Biochemist: The target is a YCII-related domain-containing protein from Acidobacteriaceae. Its site mixes greasy side chains with charged ones, so how does a 70-residue minibinder cover the former without stranding the latter away from water?

The target: MPPTRPRAENIPRNLKPYFIALFRAGERWNQTEGAEDLPAQQLTFLRTQFEAGVYRAAGPITDGGPISAMAIIEADSLEAAKSVAAQDPAVVAARLVVEVHTALLPALDAVRAEY

The starting binder: SESEEEEVKKLLRKIAKEKGFKNFREFHLLFLLFMFLMNRKGLSPEEVYKILKNSSKEEILERARRAARQ

The predicted pose of the binder on its target:
């Protein structure tokens, strides 16, 4: 945080570290073989990570840009967050590439895509 | 529920095969539309399947893009 800002009055308190995963098309995103099973495998993976408290939010990015999906990850380190995000079946199959960034946010309640 | 999730997975695979969905982007659009119809229209997985079974691939993709903008 640069010291040129006024102190604290408009800055949220109790910021917590989270990791933001951003997904975009990978080298094999157009590959037909095996692609029909990947959404189902991703659904299972996402449910597992939400139940474990590792993914706190996830969903598609719908603006038609190069980023196709995102997740907010709670993990002990950037390396742990990268490791979990890399286990996404679509990333393993090179249909997606993920990049992971450190963020500070107010503590999140559990958030799910189901409603 | 886990039972409903398995039904959704099964039906998504059926539609993908029946309509010739090819790449991951197309499967994602199908998934988005399926979820939209269940959540926004209150349809069961089977009811959604019946709707999509009677649509062409291009109709499904266009509806999915429209739903994503909402």
């Amino acid at each position: 945080m640069p010291p040129t800002r006024p102190r604290a009055e408009n800055i949220p308190r109790n910021l917590k570290p989270y990791f933001i995963a951003l997904f975009r098309a990978g080298e094999r995103w157009n590959q037909t073989e095996g692609a029909e099973d990947l959404p189902a495998q991703q659904l299972t993976f996402l449910r597992t990570q939400f139940e474990a408290g590792v993914y706190r939010a996830a969903g598609p990015i719908t603006d038609g840009g190069p980023i196709s999906a995102m997740a907010i990850i709670e993990a002990d380190s950037l390396e742990a967050a990268k490791s979990v995000a890399a286990q996404d079946p679509a990333v393993v199959a090179a249909r997606l590439v993920v990049e992971v960034h450190t963020a500070l946010l107010p503590a999140l309640d559990a958030v799910r895509a189901e409603y | 529920s886990e039972s409903e999730e398995e039904e959704v997975k099964k039906l998504l695979r059926k539609i993908a095969k029946e309509k010739g969905f090819k790449n991951f982007r197309e499967f994602h659009l199908l998934f988005l539309l399926f979820m939209f119809l269940m959540n926004r229209k209150g349809l069961s997985p089977e009811e959604v399947y019946k709707i999509l079974k009677n649509s062409s691939k291009e109709e499904i993709l266009e509806r999915a893009r429209r739903a994503a903008r909402q």

Structural biologist: The structures and every rise or fall in binding are computed predictions, unconfirmed by measurement. Each variant puts replacements into the binder and is compared with the working design, the best so far.

Biochemist: The starting binder has no reliable placement, so no contacts can be assigned. Is predicted binding better after p.Phe24Tyr in helix 2 and p.Arg65Lys in helix 4, or not?

Structural biologist: Better, yes, and both stay. Tyr24 nestles among target Trp29, Leu38, Pro39, Ala90, Arg95 and Leu96 and hydrogen-bonds to Gln42, while Lys65 grazes target Thr62. A ring with a polar tip plausibly suits that pocket, though neither replacement is tested alone.

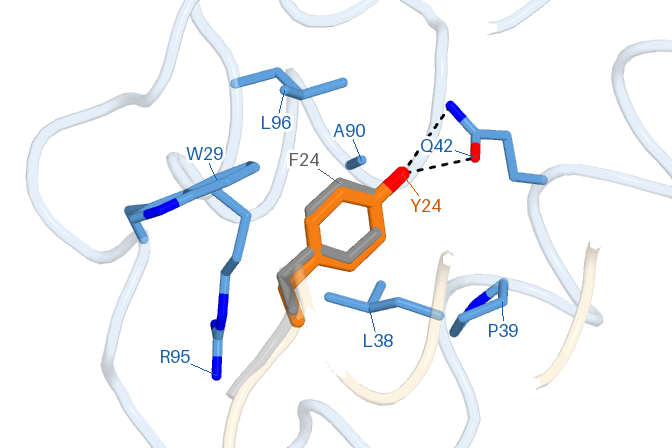
Replacement p.Phe24Tyr near Trp29, Leu38 and Gln42, with the old side chain gray, the new one orange and target residues blue. Throughout, dashed lines are the polar contacts of just the one model drawn; the text goes by what most predictions agree on, which may be fewer bonds.

Biochemist: Phe27 in helix 2 rests on target Ala35, Glu36 and Pro39. Does p.Phe27Leu retain, exceed or fall short of the working design's predicted binding?

Structural biologist: It exceeds it and is kept. Leucine covers the same residues, while helix 1 gains contacts: Glu2 and Glu5 with target Arg47, and Lys9 with target Leu43. The smaller side chain may let that helix settle closer.

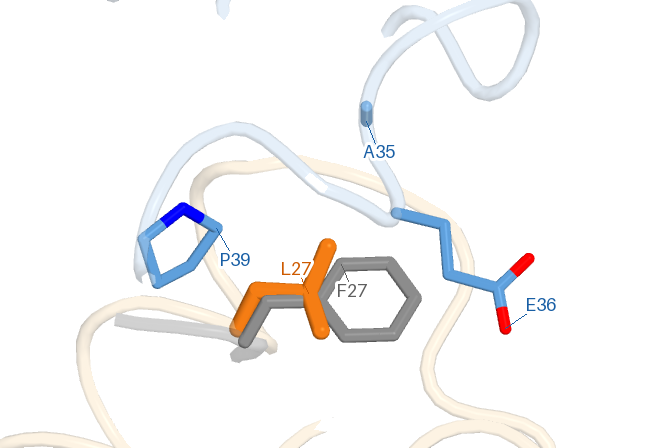
Replacement p.Phe27Leu beside target Ala35, Glu36 and Pro39.

Biochemist: Lys9 touches target Ala40 and Leu43 and hydrogen-bonds to Thr44; Lys50 in helix 3 has no lasting contact. Is binding gained or reduced with p.Lys9Val and p.Lys50Glu?

Structural biologist: Reduced, in the prediction. Val9 reaches only target Ala40, Glu50 stays free, and binder Glu2 loses its salt bridge to target Arg47. In this pose, lysine's reach probably helps.

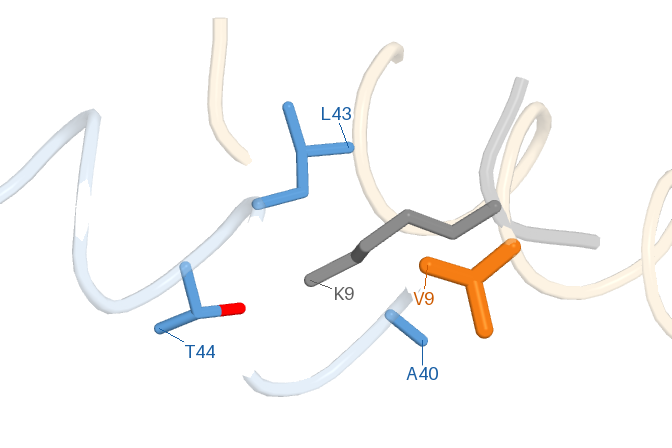
Replacement p.Lys9Val with target Ala40, Leu43 and Thr44.

Biochemist: Val8 just brushes target Leu43, and Leu27 covers its patch. Does p.Val8Ile with p.Leu27Phe make the association less stable?

Structural biologist: Yes, it is predicted to be less stable. Ile8 makes no lasting contact. Phe27 covers the same patch, but the helix 1 contacts that arrived with leucine vanish, which supports the size argument.

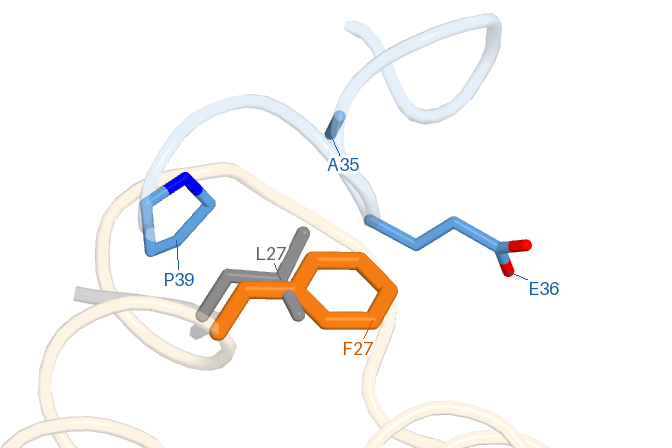
Replacement p.Leu27Phe against target Ala35, Glu36 and Pro39.

Biochemist: Take p.Tyr24Trp in the pocket, p.Leu27Ile on the patch, and p.Phe31Tyr, where helix 2 meets target Leu43. Better or not?

Structural biologist: Not. Predicted binding is far worse, with no dependable pose. Tryptophan may overfill the pocket, and β-branched isoleucine is less comfortable in a helix, but the causes can't be separated.

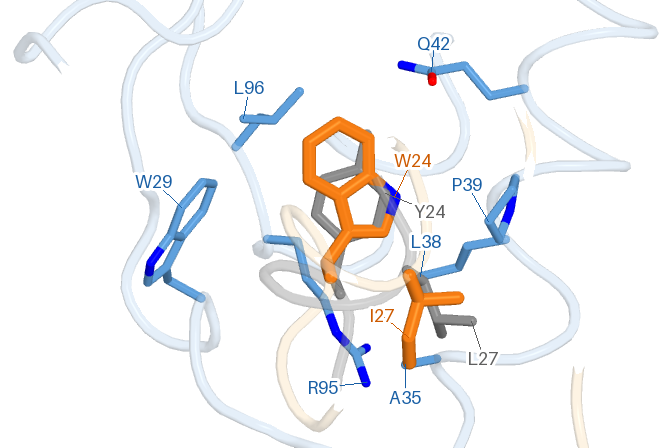
Replacements p.Tyr24Trp and p.Leu27Ile near target Trp29, Leu38 and Pro39.

Biochemist: Arg25 in helix 2 lies on target Trp29, bonds to it backbone to backbone, and hydrogen-bonds to Asn30. Does p.Arg25Met retain, exceed or fall short of current binding?

Structural biologist: It roughly retains it, by prediction, so Arg25 stays. Methionine touches target Trp29, Pro60 and Ser68, and the binder shifts, losing its hold on target Arg47. New packing seems to offset lost polar contacts.

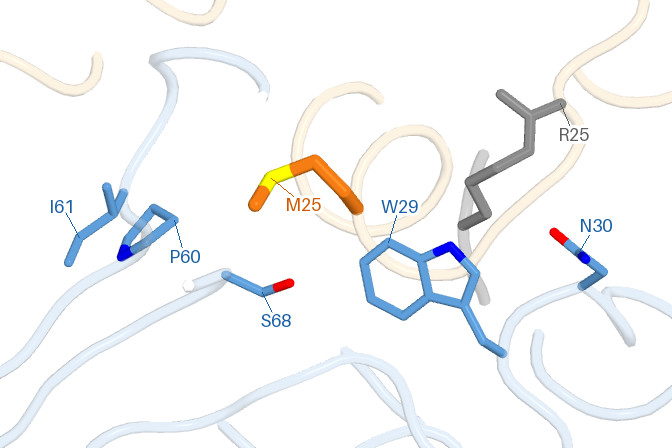
Replacement p.Arg25Met among target Trp29, Asn30, Pro60 and Ser68.

Biochemist: Lys9 still reaches target Ala40, Leu43 and Thr44, and Leu27 its patch. Is binding gained or reduced with p.Lys9Val plus p.Leu27Ala?

Structural biologist: Greatly reduced, the model says, and placement becomes uncertain. The earlier Val9 variant keeps a pose, so I suspect alanine is too small to cover the patch.

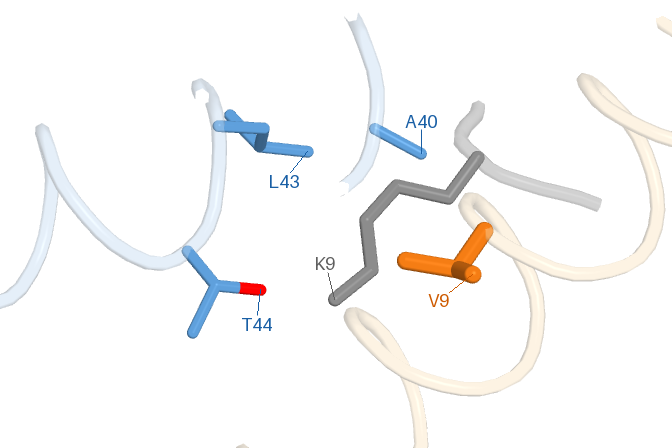
Replacement p.Lys9Val near target Ala40, Leu43 and Thr44.

Biochemist: At those same positions try p.Lys9Ile and p.Leu27Tyr, adding p.His28Trp where helix 2 touches target Trp29. Is the association less stable?

Structural biologist: Yes, far less in the prediction, with no trustworthy pose. Neighbouring large rings could crowd the interface, but there are no contacts to confirm that.

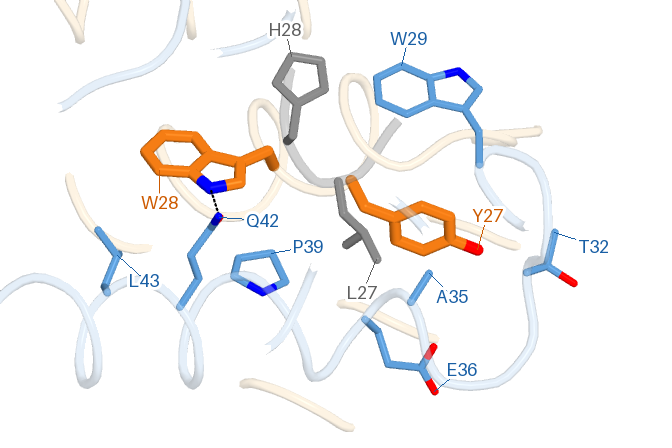
Replacements p.Leu27Tyr and p.His28Trp near target Trp29, Glu36 and Pro39.

Biochemist: Arg25 holds target Trp29 and Asn30, and Leu27 the patch. Is binding better after p.Arg25Leu and p.Leu27Asn, or not?

Structural biologist: Not; it is computed to be much worse. Leu25 touches target Trp29 without arginine's hydrogen bonds, and binder His28 loses that tryptophan. Asn27 keeps leucine's partners, but burying an amide against alanine and proline is probably costly.

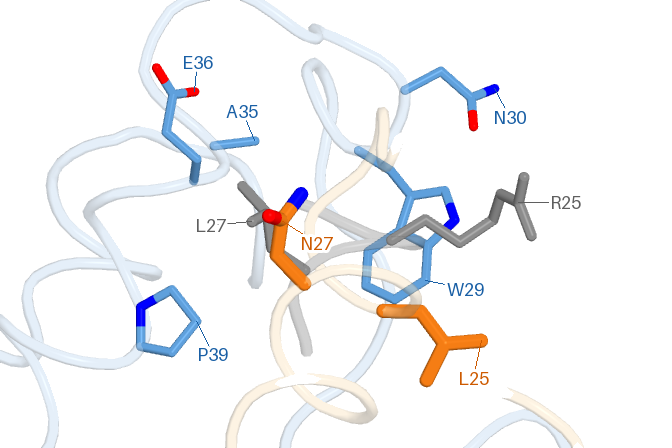
Replacements p.Arg25Leu and p.Leu27Asn with target Trp29, Asn30, Ala35 and Pro39.

Biochemist: His28 leans on target Trp29, while Phe21 in a loop and Asn39 in helix 2 have no steady partner. How do p.Phe21Ala, p.His28Thr and p.Asn39Glu compare with the working design?

Structural biologist: Together they exceed its predicted binding and carry forward. Thr28 skims target Pro39 and Gln42, and Glu39 is unpaired. The binder shifts away from target Arg47, with Ala21's backbone bonding to target Thr32 and Tyr24's to target Trp29. Shedding bulk may permit this closer fit.

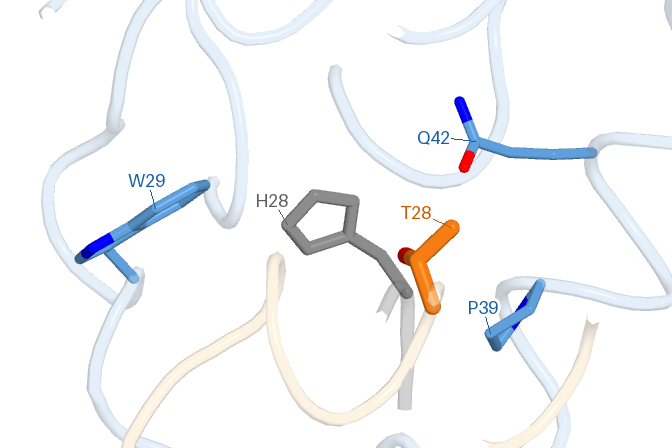
Replacement p.His28Thr near target Trp29, Pro39 and Gln42.

Biochemist: With Tyr24 in its pocket and Leu27 on its patch, is binding gained or reduced by p.Tyr24Trp and p.Leu27Arg?

Structural biologist: Sharply reduced, by prediction, with no settled pose. Both Trp24 variants behave this way, suggesting a tight pocket, although both also give up Leu27.

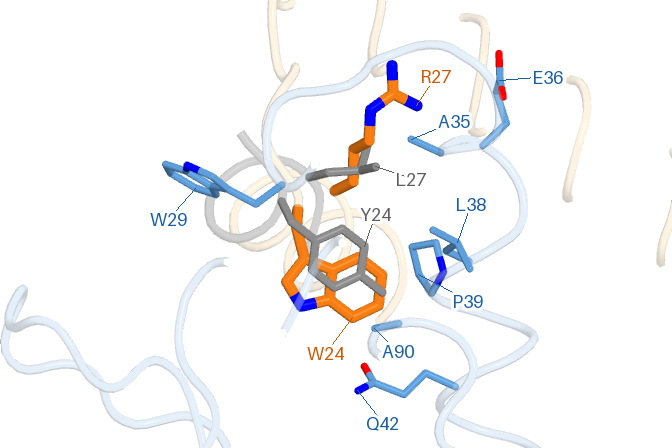
Replacements p.Tyr24Trp and p.Leu27Arg near target Trp29, Glu36 and Pro39.

Biochemist: In helix 1, Arg13 touches target Glu36 and Ala16 has no steady contact, nor has Arg40 in helix 2. Do p.Arg13Lys, p.Ala16Lys and p.Arg40Lys make the association less stable?

Structural biologist: No, the modelled association is more stable, and all are adopted. Lys13 forms a salt bridge with target Asp37. Lys16 bridges target Glu33 and Glu36 and hydrogen-bonds to Thr32, while Lys40 stays free. Positive charge facing this acidic stretch is the likely benefit.

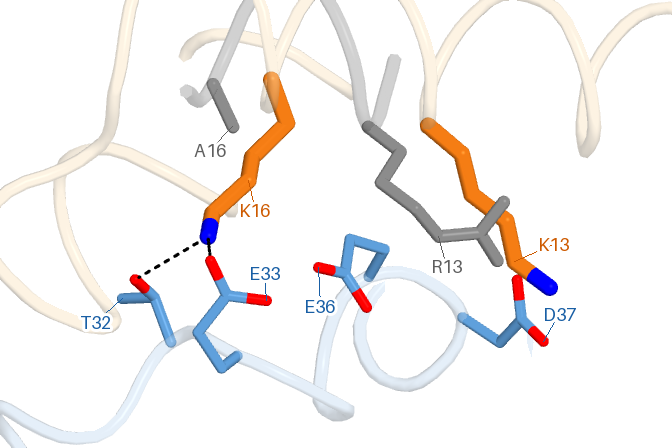
Replacements p.Ala16Lys and p.Arg13Lys facing target Thr32, Glu33, Glu36 and Asp37.

Biochemist: Lys13 pairs with target Asp37, loop residue Asn23 touches target Trp29 and Asn30, and Tyr24 fills the pocket. Are p.Lys13Glu, p.Asn23Ser and p.Tyr24Ala together better, or not?

Structural biologist: Not. Predicted binding is far worse and the placement unreliable. An emptied pocket or a carboxylate facing other acids could each explain it.

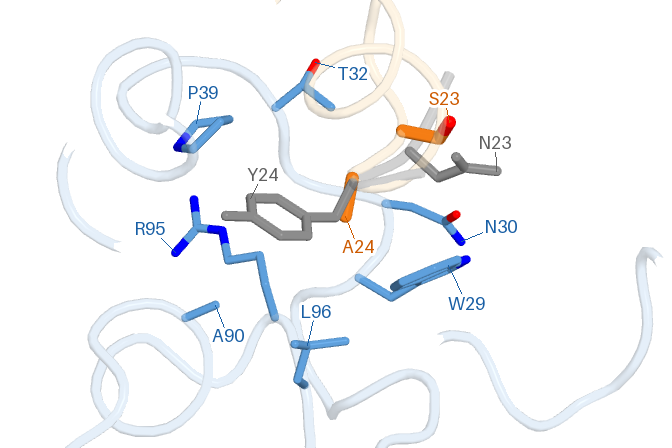
Replacements p.Tyr24Ala and p.Asn23Ser, laid onto the earlier design's pose, near target Trp29, Asn30 and Pro39.

Biochemist: Leu27 covers its patch, and Phe31 now touches target Pro39, Ala40 and Leu43. Does p.Leu27Met with p.Phe31Tyr retain, exceed or fall short of predicted binding?

Structural biologist: It falls short. Tyr31 keeps the same partners, but Met27 trades target Pro39 for Thr32, and binder Lys16 and Ala21 lose their hydrogen bonds to that threonine. Methionine may be intruding on them.

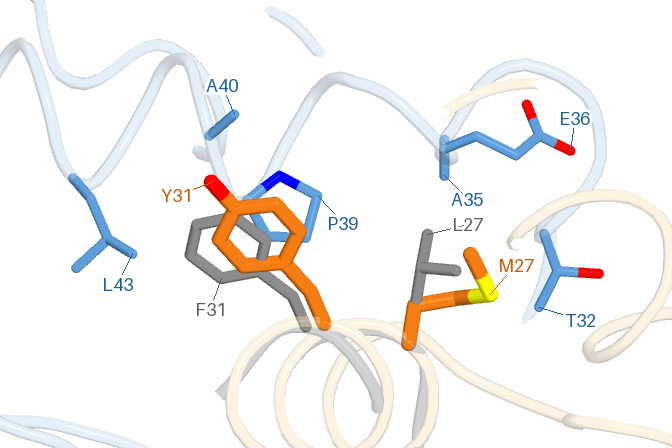
Replacements p.Leu27Met and p.Phe31Tyr with target Thr32, Pro39 and Leu43.

Biochemist: Since the shift, Glu5 has no steady partner and Lys9 touches only target Asp37. Is binding gained or reduced with p.Glu5Met and p.Lys9Val?

Structural biologist: Gained, in the prediction, and both are kept. Met5 adds nonpolar packing on target Ala40, and Val9 still touches target Asp37. Lysine had already lost its bond to target Thr44, so valine presumably costs less than before.

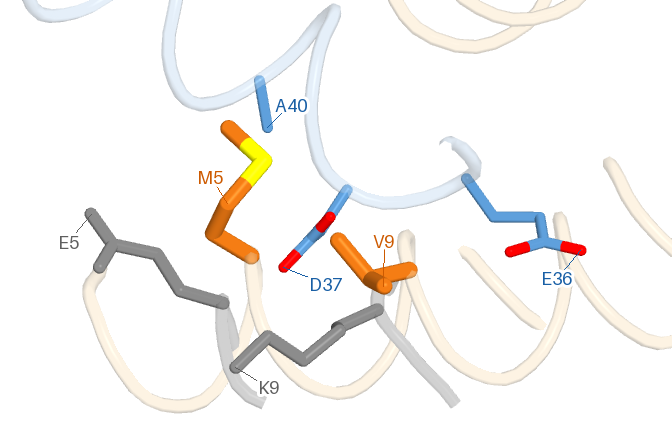
Replacements p.Lys9Val and p.Glu5Met near target Glu36, Asp37 and Ala40.

Biochemist: Arg25 now touches target Trp29 and Gly64 and bonds to Gly65's backbone; Glu39 is still unpaired. Do p.Arg25Phe and p.Glu39Tyr make the association less stable?

Structural biologist: Yes, it is computed to be less stable. Phe25 meets target Trp29, Ile61 and Thr62, and Tyr39 finds no steady partner. The rigid ring perhaps fails to repay the lost hydrogen bond.

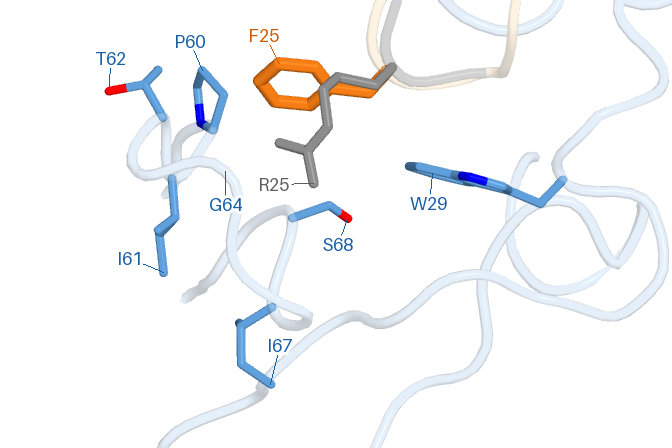
Replacement p.Arg25Phe among target Trp29, Ile61, Thr62 and Gly64.

Biochemist: Arg25 keeps those contacts, while Met38 in helix 2 and loop residue Ser55 have no lasting ones. Is binding better after p.Arg25Met, p.Met38Ile and p.Ser55Leu, or not?

Structural biologist: Better, yes, as predicted, and all stay. Met25 lies on target Trp29, Pro60 and Ser68, and binder Lys65 packs against target Thr62, though Tyr24's packing loosens a little. Ile38 and Leu55 remain clear of the target. Methionine alone makes little difference in the earlier design, so the contacts don't settle the credit.

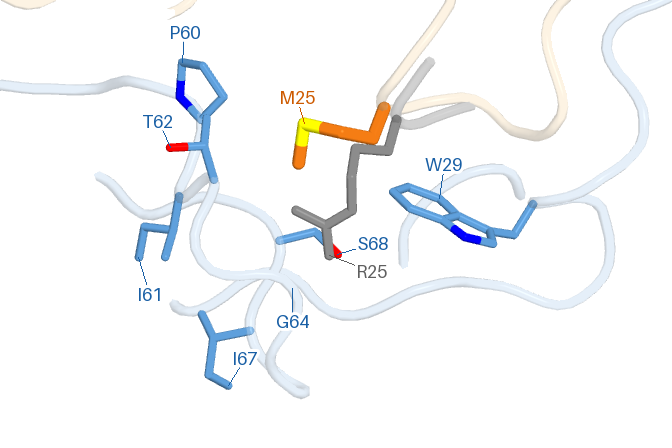
Replacement p.Arg25Met with target Trp29, Pro60 and Ser68.

Biochemist: Which design is best overall?

Structural biologist: That one, with a confidently modelled interface and far better predicted binding than the start.

Its sequence: SESEMEEVVKLLKKIKKEKGAKNYMELTLLFLLFMFLIEKKGLSPEEVYKILKNLSKEEILERAKRAARQ

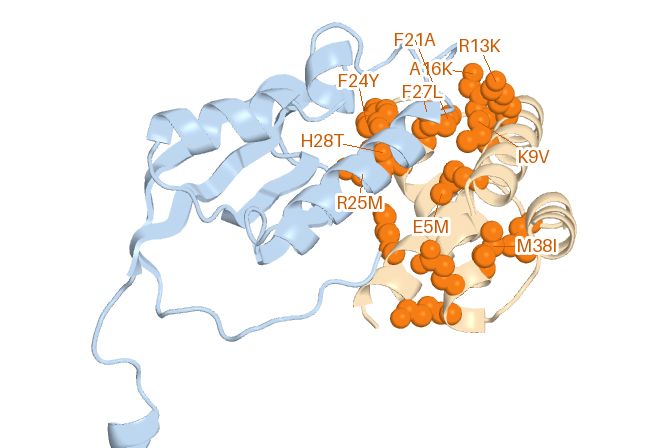
The final complex, target pale blue and binder pale orange, with side chains that differ from the start as orange spheres.

Biochemist: So what does this target want?

Structural biologist: The predictions favor a mostly nonpolar helix 2 face with polar anchors. Binder Tyr24 fills the pocket by target Trp29 and bonds to Gln42. Leu27, the best-isolated preference, offers moderate greasy bulk to target Ala35, Glu36 and Pro39. Phe31 covers target Leu43, while flexible Met25 and Leu32 meet target Pro60.

Around that face, they favor binder lysines at 13 and 16 toward the acidic stretch, small residues at 21 and 28, and Met5 with Val9 once the pose has shifted. Binder Glu39 also ends up paired with target Arg47.

They disfavor tryptophan or alanine at binder position 24, rings or very small or polar residues at 27, and an acid at 13, though most of those warnings come from combined replacements.